User: The target is an immunoglobulin domain-containing protein from unclassified Flavobacterium, and the binder is an antibody Fv.
Target sequence: SPQARTDTVNTITSAIGGSTTLTMYEDGRFTPDETFQWYKNNFIILGATSRQYMLTNLKASDSGVYTCKAYHTTNPDMSPLVLEREPLTLNVINCTPIVGTIIVVR
Starting binder, heavy then light chain: VH: EVQLVESGGGLVQPGGSLRLSCAASGFTSPRDAIHWVRQAPGKGLEWIGEIFPKIGLTNVHEKFKDRFTISVDKAKNSAYLQMNSLRAEDTAVYYCTRSNPGDDGLVRLDVWGQGTLVTVSS VL: DIQLTQSPSSLSASVGDRVTITCRASESLSRGNGENLQWYQQKPGKAPKLLIYAASSLQSGVPSRFSGSGSGTDFTLTISSLQPEDFATYYCQQNDSSLTFGQGTKLEIK

This is the structural model for those sequences.
Amino acid sequence: SPQARTDTVNTITSAIGGSTTLTMYEDGRFTPDETFQWYKNNFIILGATSRQYMLTNLKASDSGVYTCKAYHTTNPDMSPLVLEREPLTLNVINCTPIVGTIIVVR
Amino acid sequence: EVQLVESGGGLVQPGGSLRLSCAASGFTSPRDAIHWVRQAPGKGLEWIGEIFPKIGLTNVHEKFKDRFTISVDKAKNSAYLQMNSLRAEDTAVYYCTRSNPGDDGLVRLDVWGQGTLVTVSS
Amino acid sequence: DIQLTQSPSSLSASVGDRVTITCRASESLSRGNGENLQWYQQKPGKAPKLLIYAASSLQSGVPSRFSGSGSGTDFTLTISSLQPEDFATYYCQQNDSSLTFGQGTKLEIK
Repeated sequence: SPQARTDTVNTITSAIGGSTTLTMYEDGRFTPDETFQWYKNNFIILGATSRQYMLTNLKASDSGVYTCKAYHTTNPDMSPLVLEREPLTLNVINCTPIVGTIIVVR
Repeated sequence: EVQLVESGGGLVQPGGSLRLSCAASGFTSPRDAIHWVRQAPGKGLEWIGEIFPKIGLTNVHEKFKDRFTISVDKAKNSAYLQMNSLRAEDTAVYYCTRSNPGDDGLVRLDVWGQGTLVTVSS
Repeated sequence: DIQLTQSPSSLSASVGDRVTITCRASESLSRGNGENLQWYQQKPGKAPKLLIYAASSLQSGVPSRFSGSGSGTDFTLTISSLQPEDFATYYCQQNDSSLTFGQGTKLEIK
């Protein structure tokens, strides 16, 4: 399959009760006929079929390694092209990050 | 308009196999998914798995992975549930149902077939 | 998998009554896309019918006497003025972790 565009945010740290958005194709340049599927720890996340996967009211159990596959199907007689995002680690913690420094991993 | 019709149910002995069909029409998006949901007599609803017909992606609940397979025949506009090593507890009405998830991540099962009864008995 | 527990398991009510049914999730269902909770109605011998999605959004074609509310782990389906055709079993459903249904609440009309 074609080489995936590199996404640069591969670690996110957030507080319990906070919010975050996981993104495939961080630069926003993608074709309209693509569809997506998000996975957590290699298990499918049912219904998470958009380029962005938004999590609010975060729980400790939301911590994990997320990936996303993009499916591009333009000819019914061809196998769909599949691109996979570099893994993204989400860390959901019990406390506010250290004051004066918010660690944003891109 | 999306329409779904199940068929293939019937009486089968324990240990046997059965393939259910879901004739589907009106699906236009790669994000459309067909789900299989079953309901044992007098009991609640149980999700079995899904397939995205346009892209071929399938997901079957871990409980069923070793015995049930979901597939699609694009030429016939049909999805299938292949059930092997059937047991008495698999006796249920089996539904196929559609979801077209939006950007909200919800699985909304908004179109259902009429159901087909599978009875597993000696 | 997230477990959904409905209360009550069954109830009887009269035409015109206000009826509430609850669904409790073992984990929060709140996400950036709203609440991951759907409600279905199933009449005897028929397939389920989607009533409410995202906890409170009414599906097209569903009468306005049906409404949903709640957030996090506690959700309620309300029928504001019960009609004879509302005799059915009601199920809640989530897909935040796998896809599961509540055990159902059977509503009988007195």
The structures and the binding effects discussed here all come from a structural model; they are likely, but none has been verified by experiment. H: and L: mark the binder's chains, each numbered sequentially, and residues without a prefix are the target's. The first trial makes two changes to the starting template, H:N59H/L:S30R. How does it fare?

Model: The pair is predicted to strengthen binding, so both changes enter the template. H:59 is in CDR-H2, where asparagine and histidine alike rest against I44 in a target loop. L:30 is in CDR-L1. Its serine makes only loose contact with T56 and N57, whereas the arginine hydrogen-bonds to T56. Neighboring L:R31 also gains a hydrogen bond to the backbone of L46, while L:E27 loses its salt bridge with K59. The longer, polar arginine may help by reaching T56, but the changes come together, so neither earns the credit alone.

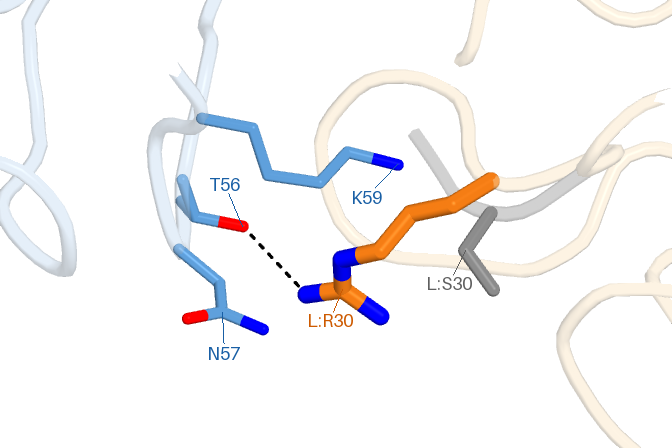
Close-up of L:S30R, old side chain gray and new one orange, near the target's T56, N57 and K59 in blue, with the old binder laid onto the new pose. Dashes in these pictures mark polar contacts in a single prediction; the text goes by what most predictions agree on, which may be fewer bonds.

User: Next is H:L57S, also in CDR-H2. It swaps a greasy side chain for a small polar one. What does the model say?

Model: It is predicted to be neutral, and the template stays as it is. H:L57 lies against Q37 and Y71, both on target strands. The serine still touches Y71 but no longer reaches Q37. Presumably the contact that remains is enough, and the leucine's extra bulk adds little here.

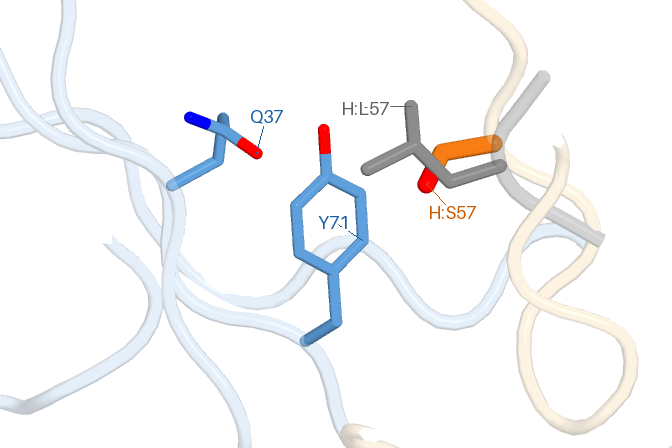
Close-up of H:L57S with the target's Q37 and Y71.

User: The next trial pairs H:K54N in CDR-H2 with L:R31Y in CDR-L1. Both replace a positive charge with a neutral side chain. Does binding change?

Model: The calculation sees no real difference, so neither change is kept. At H:54, lysine and asparagine both graze T73 and do little else. L:R31 has more to lose: its side chain hydrogen-bonds to the backbone of I45 and L46 and lies along I45. Tyrosine gives up those hydrogen bonds but sits against I45 and Y53. Its aromatic surface may make up for the lost polar contacts, though a paired trial can't show that each change is neutral by itself.

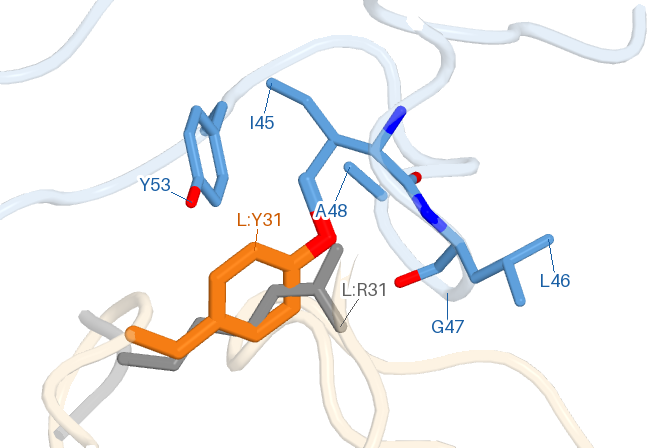
Close-up of L:R31Y with the target's I45, L46, G47, A48 and Y53.

User: Now L:S28D, a single change in CDR-L1 that puts an acid where a small polar residue was. Is it favored?

Model: Yes, the calculation favors it, and L:D28 joins the template. The serine has no steady contact with the target in this pose. The aspartate comes near K59, a positively charged loop residue, but the contact is loose. A longer polar side chain may suit this spot, and an acid's charge is at least compatible with a lysine. So light a contact doesn't fully explain the gain.

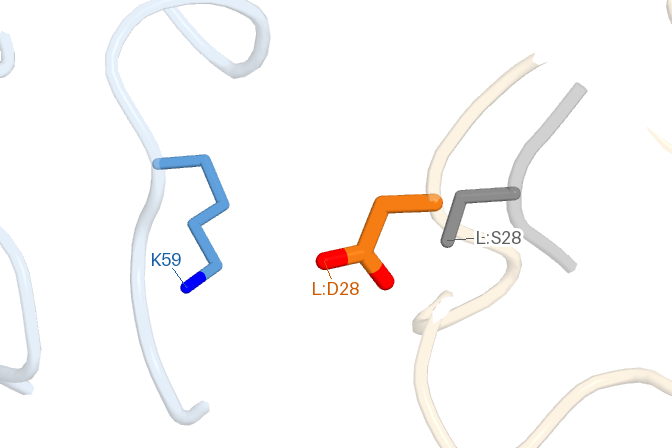
Close-up of L:S28D with the target's K59.

User: Next come two changes in the third loops, H:G102T in CDR-H3 and L:S98Q in CDR-L3. Do they alter the prediction?

Model: Not noticeably; the design is about as likely to bind, by the model, and the template is unchanged. H:G102 lies loosely near G47, T49 and S50, and L:S98 near L46. Both new side chains lose even that slight contact, while H:R31 settles against T35. Since neither original residue holds the target firmly, there is probably little to lose.

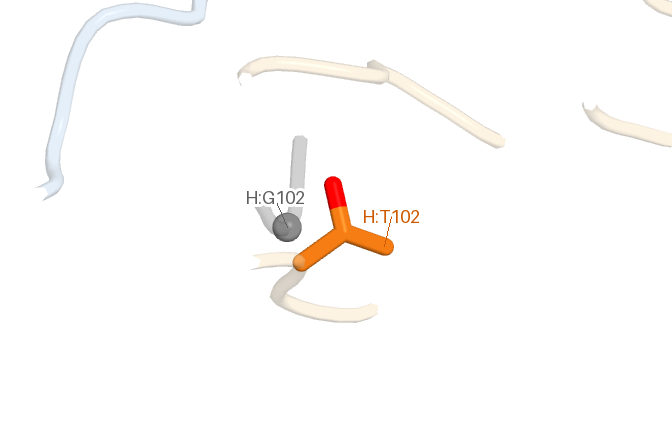
Close-up of H:G102T, with no target residue near enough to be drawn.

User: H:57 comes up again, this time as H:L57N. What does asparagine do there?

Model: The modelled interface neither improves nor deteriorates, so leucine remains in the template. As with serine, the contact with Q37 goes and the one with Y71 stays. The two results agree: this position seems to tolerate smaller polar side chains as long as Y71 is still covered.

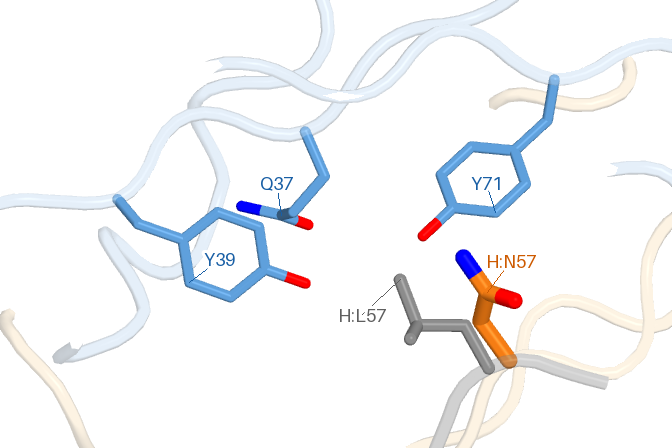
Close-up of H:L57N with the target's Q37, Y39 and Y71.

User: The next trial joins H:V107L in CDR-H3 to a second test of L:R31Y. How does the pair do against the current template?

Model: It is predicted to be neutral, and neither change is carried forward. H:V107 sits against L46; leucine keeps that contact and adds G47. In this template L:R31 only brushes Y53, while tyrosine lies against both A48 and Y53. The added contacts bring no predicted gain, and the contacts don't show why. Tyrosine at L:31 has now been neutral in two different pairs.

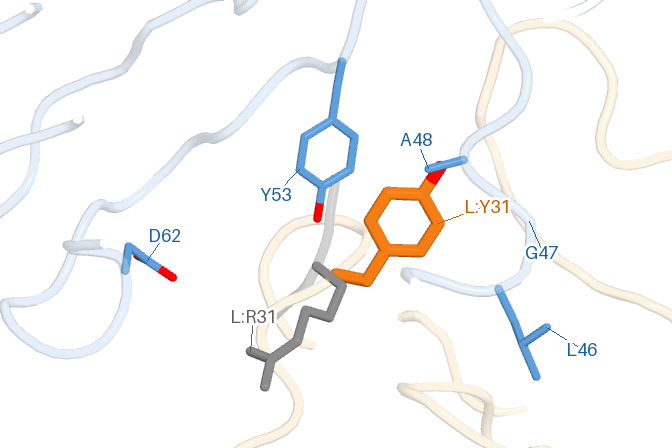
Close-up of L:R31Y with the target's L46, G47, A48, Y53 and D62.

User: H:I55R is next, a greasy residue in CDR-H2 exchanged for a long, charged one. What is the outcome?

Model: It is predicted to weaken binding, and H:I55 stays. The isoleucine fits against T35, Y71 and P80. Arginine keeps only Y71, despite being larger. A charged side chain is probably a poor replacement for a compact hydrophobic one at this spot.

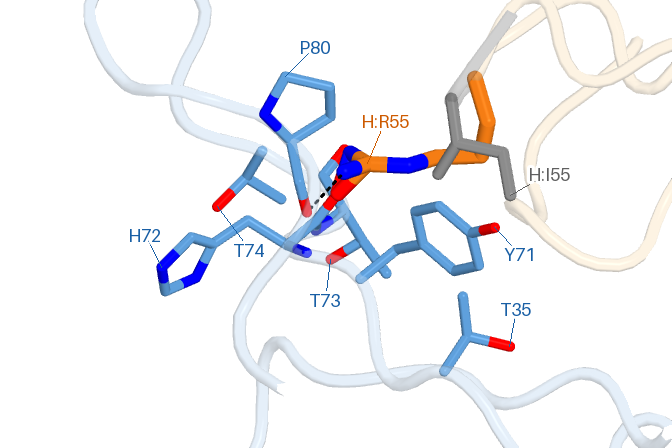
Close-up of H:I55R with the target's T35, Y71, H72, T73, T74 and P80.

User: Then H:H59Y, which replaces the template's histidine with another ring. Does it matter?

Model: Hardly at all: the model rates the two about equally, and histidine stays. Both rings rest against I44, so the change likely swaps one aromatic contact for a similar one. L:L99 also moves against L46, without a predicted benefit.

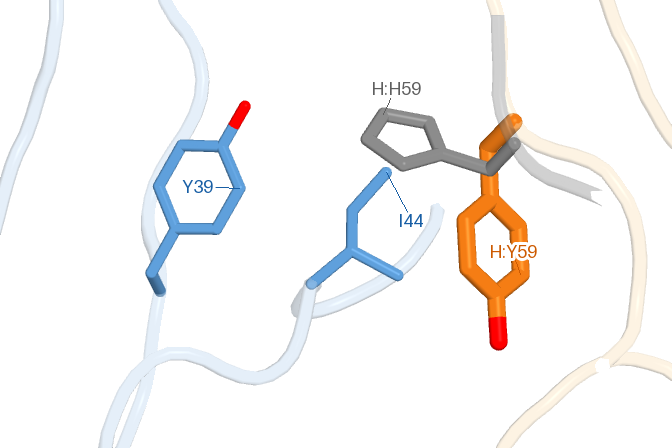
Close-up of H:H59Y with the target's Y39 and I44.

User: L:D28Q removes the negative charge at L:28 but keeps a polar side chain. How does that compare?

Model: It is predicted to be neutral, so aspartate remains in the template. L:D28 has only its loose approach to K59, while glutamine hydrogen-bonds to N57. This suggests that a negative charge isn't essential at L:28, and that a polar side chain of some length may be what counts.

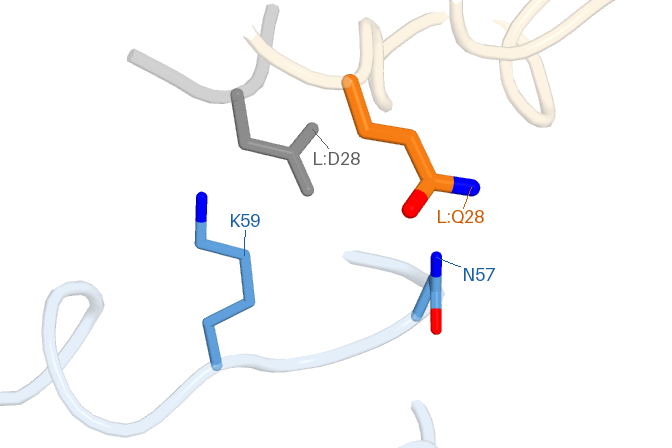
Close-up of L:D28Q with the target's N57 and K59.

User: In CDR-H3, H:D103Y trades a small acid for a large aromatic. Is the design more or less likely to bind?

Model: Less likely, by the model, so H:D103 is retained. The aspartate hydrogen-bonds to S50, a loop residue. Tyrosine sits against S50 instead, without that hydrogen bond. A bulky aromatic is perhaps a poor stand-in for a small acid beside this polar residue.

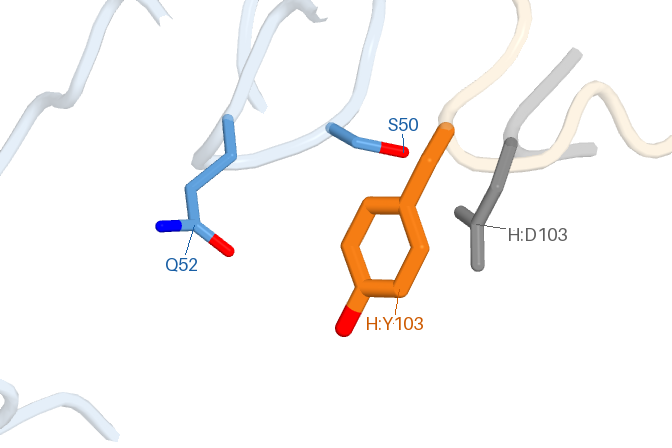
Close-up of H:D103Y with the target's S50 and Q52.

User: H:F52R works the other way in CDR-H2, putting a long, charged side chain where an aromatic was. What happens?

Model: The modelled interface improves, and H:R52 enters the template. The phenylalanine's one steady contact is with T49. Arginine keeps it and also hydrogen-bonds to T35, to Q37 and to the backbone of F36, all on a target strand. The likely reason is that this strand offers polar partners that a phenylalanine side chain can't hydrogen-bond with.

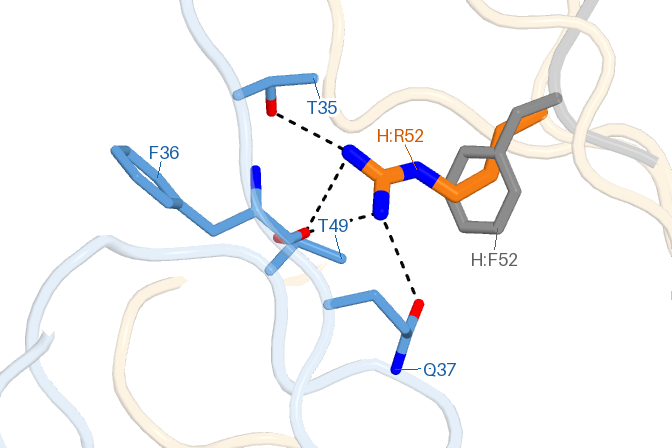
Close-up of H:F52R with the target's T35, F36, Q37 and T49.

User: Next, H:E50V, also in CDR-H2, replaces an acid with a small greasy residue. Is that favored?

Model: It is favored by the calculation, and H:V50 becomes part of the template. The glutamate lies against L46, a hydrophobic residue; valine touches both L46 and I44. The match of greasy surfaces probably helps. The whole pose also shifts: H:H35 now meets L46 and H:W47 meets F43, while H:D103 loses its hydrogen bond to S50 and L:D28 its salt bridge with K59. The gain therefore can't be pinned on valine's own contacts alone.

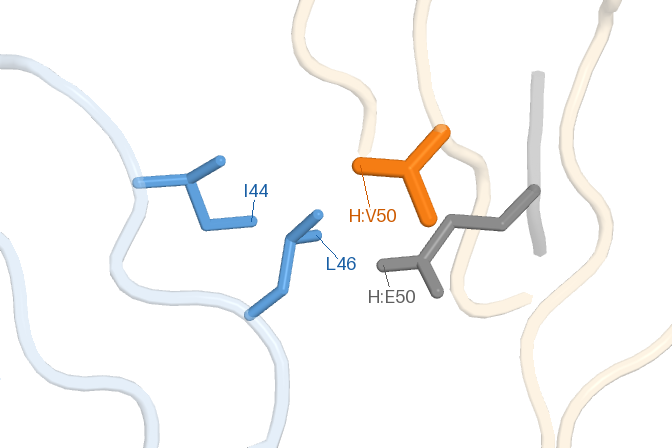
Close-up of H:E50V with the target's I44 and L46.

User: The next trial combines H:L57M with L:G32E in CDR-L1. Does either new side chain make a difference?

Model: Together they are predicted to be neutral, and the template keeps both original residues. Methionine retains Y71 and swaps Q37 for I44. At L:32 the backbone hydrogen bond to T56 survives, and the glutamate side chain merely adds contact with the same residue. Keeping these main contacts may be why little changes.

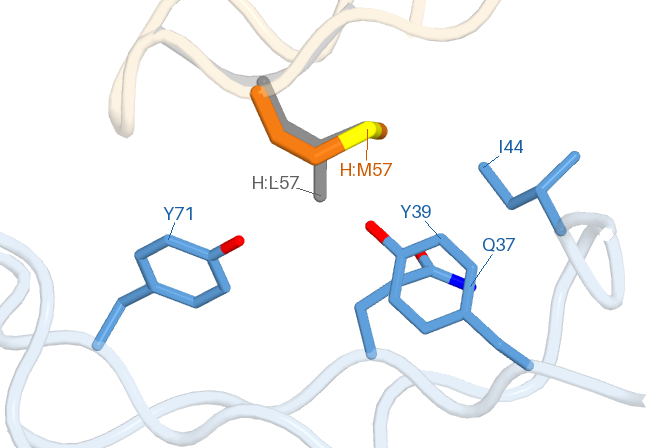
Close-up of H:L57M with the target's Q37, Y39, I44 and Y71.

User: H:R52K/L:L99G follows. One change keeps the positive charge in CDR-H2; the other strips a side chain from CDR-L3. What is predicted?

Model: A large loss: the pair is strongly disfavored by the calculation, and the template stands. Lysine remains near T35, F36, Q37 and T49 but makes none of the arginine's hydrogen bonds. Glycine leaves L:99 with only a faint contact to L46. The pose shifts too, and H:R31 loses its hydrogen bonds to T49 and S50. Positive charge alone may not be enough at H:52, but the damage can't be divided between the two changes.

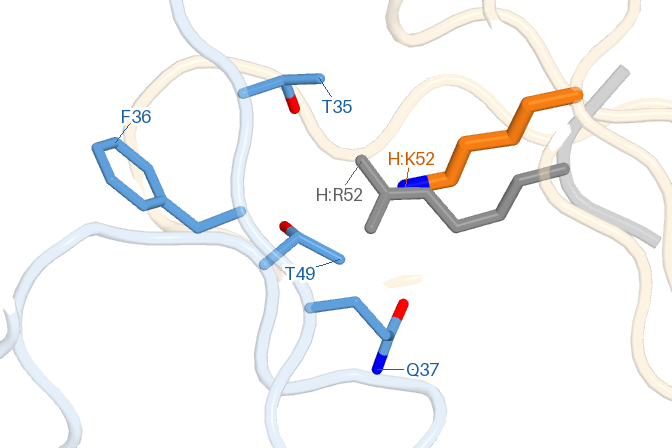
Close-up of H:R52K with the target's T35, F36, Q37 and T49.

User: L:D28L now puts a greasy side chain at L:28. How does it fare?

Model: It is predicted to be deleterious, so aspartate stays. In the current template, L:D28 hydrogen-bonds to N57 through its side chain and to K59 through its backbone. Leucine keeps the backbone bond and leans on K59, but loses N57. A greasy side chain is probably out of place between a polar residue and a charged one. Elsewhere, H:I55 loses T35 and H:H61 loses F43.

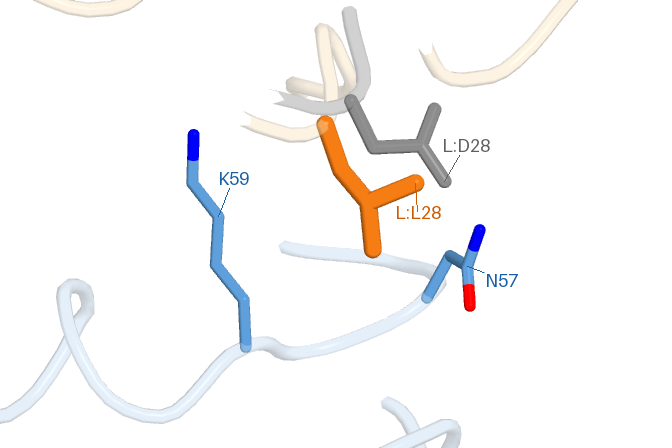
Close-up of L:D28L with the target's N57 and K59.

User: And L:S98D, an acid in place of serine in CDR-L3?

Model: The modelled interface deteriorates, and L:S98 is kept. Serine sits against F43, while aspartate loses that contact and only skims L46. The pose shifts, pulling H:H35 off L46, H:W47 off F43 and H:V50 off I44. A negative charge is likely unwelcome beside such hydrophobic residues. H:D103 regains its hydrogen bond to S50, but that doesn't rescue the prediction.

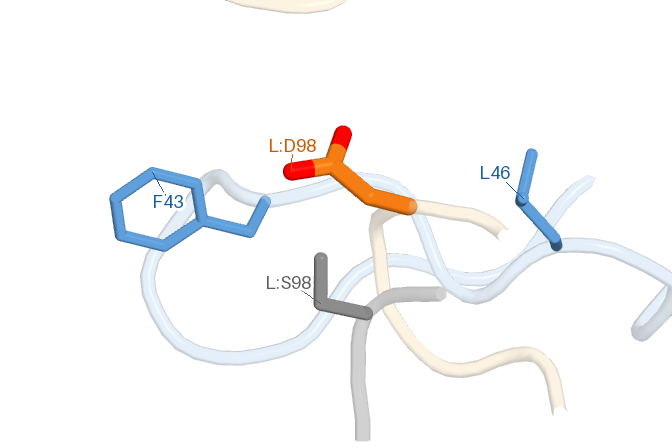
Close-up of L:S98D with the target's F43 and L46.

User: Which design comes out best overall, and what does this target want from a binder?

Model: The best is the template carrying H:E50V, H:F52R, H:N59H, L:S28D and L:S30R, predicted to bind far better than the starting design.
Final binder, heavy then light chain: VH: EVQLVESGGGLVQPGGSLRLSCAASGFTSPRDAIHWVRQAPGKGLEWIGVIRPKIGLTHVHEKFKDRFTISVDKAKNSAYLQMNSLRAEDTAVYYCTRSNPGDDGLVRLDVWGQGTLVTVSS VL: DIQLTQSPSSLSASVGDRVTITCRASEDLRRGNGENLQWYQQKPGKAPKLLIYAASSLQSGVPSRFSGSGSGTDFTLTISSLQPEDFATYYCQQNDSSLTFGQGTKLEIK

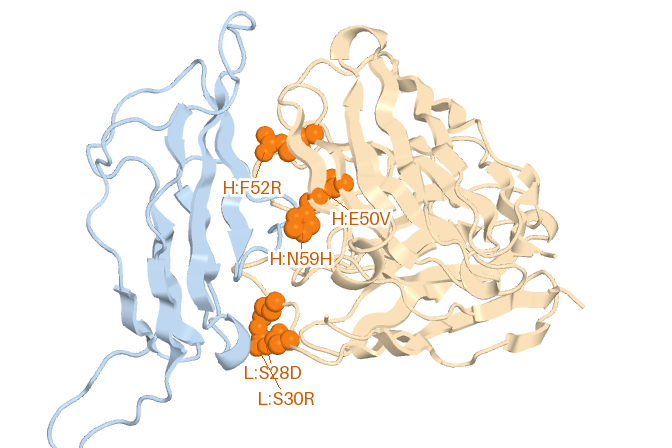
The whole final complex, target pale blue and binder pale orange, with the changed side chains as orange spheres.

The predictions favor a greasy heavy-chain surface against F43, I44 and L46. H:V50 is the tested example, with H:H35, H:W47 and H:V107 beside it. An acid is disfavored nearby at L:98, and glutamate does worse than valine at H:50. H:I55 should stay hydrophobic to cover T35 and Y71; arginine there is predicted to cost binding.

The strand from T35 to Q37 wants a side chain that can hydrogen-bond, and arginine at H:52 does this better than phenylalanine. Lysine looks risky, though it was tried only alongside the loss of L:L99.

Around N57 and K59, L:28 favors a polar side chain: aspartate and glutamine score alike, and leucine is worse. Arginine at L:30 and histidine at H:59 arrived together, so their separate value is open, although tyrosine serves as well as histidine. At H:103, aspartate is preferred to tyrosine, but its hydrogen bond to S50 can't be the whole story, because the best design lacks it.

Other positions are forgiving. H:57 accepts serine or asparagine, and L:31 accepts tyrosine in both pairs tried. Changes there are expected to matter less than keeping the greasy patch, the arginine at H:52 and the polar contacts of CDR-L1.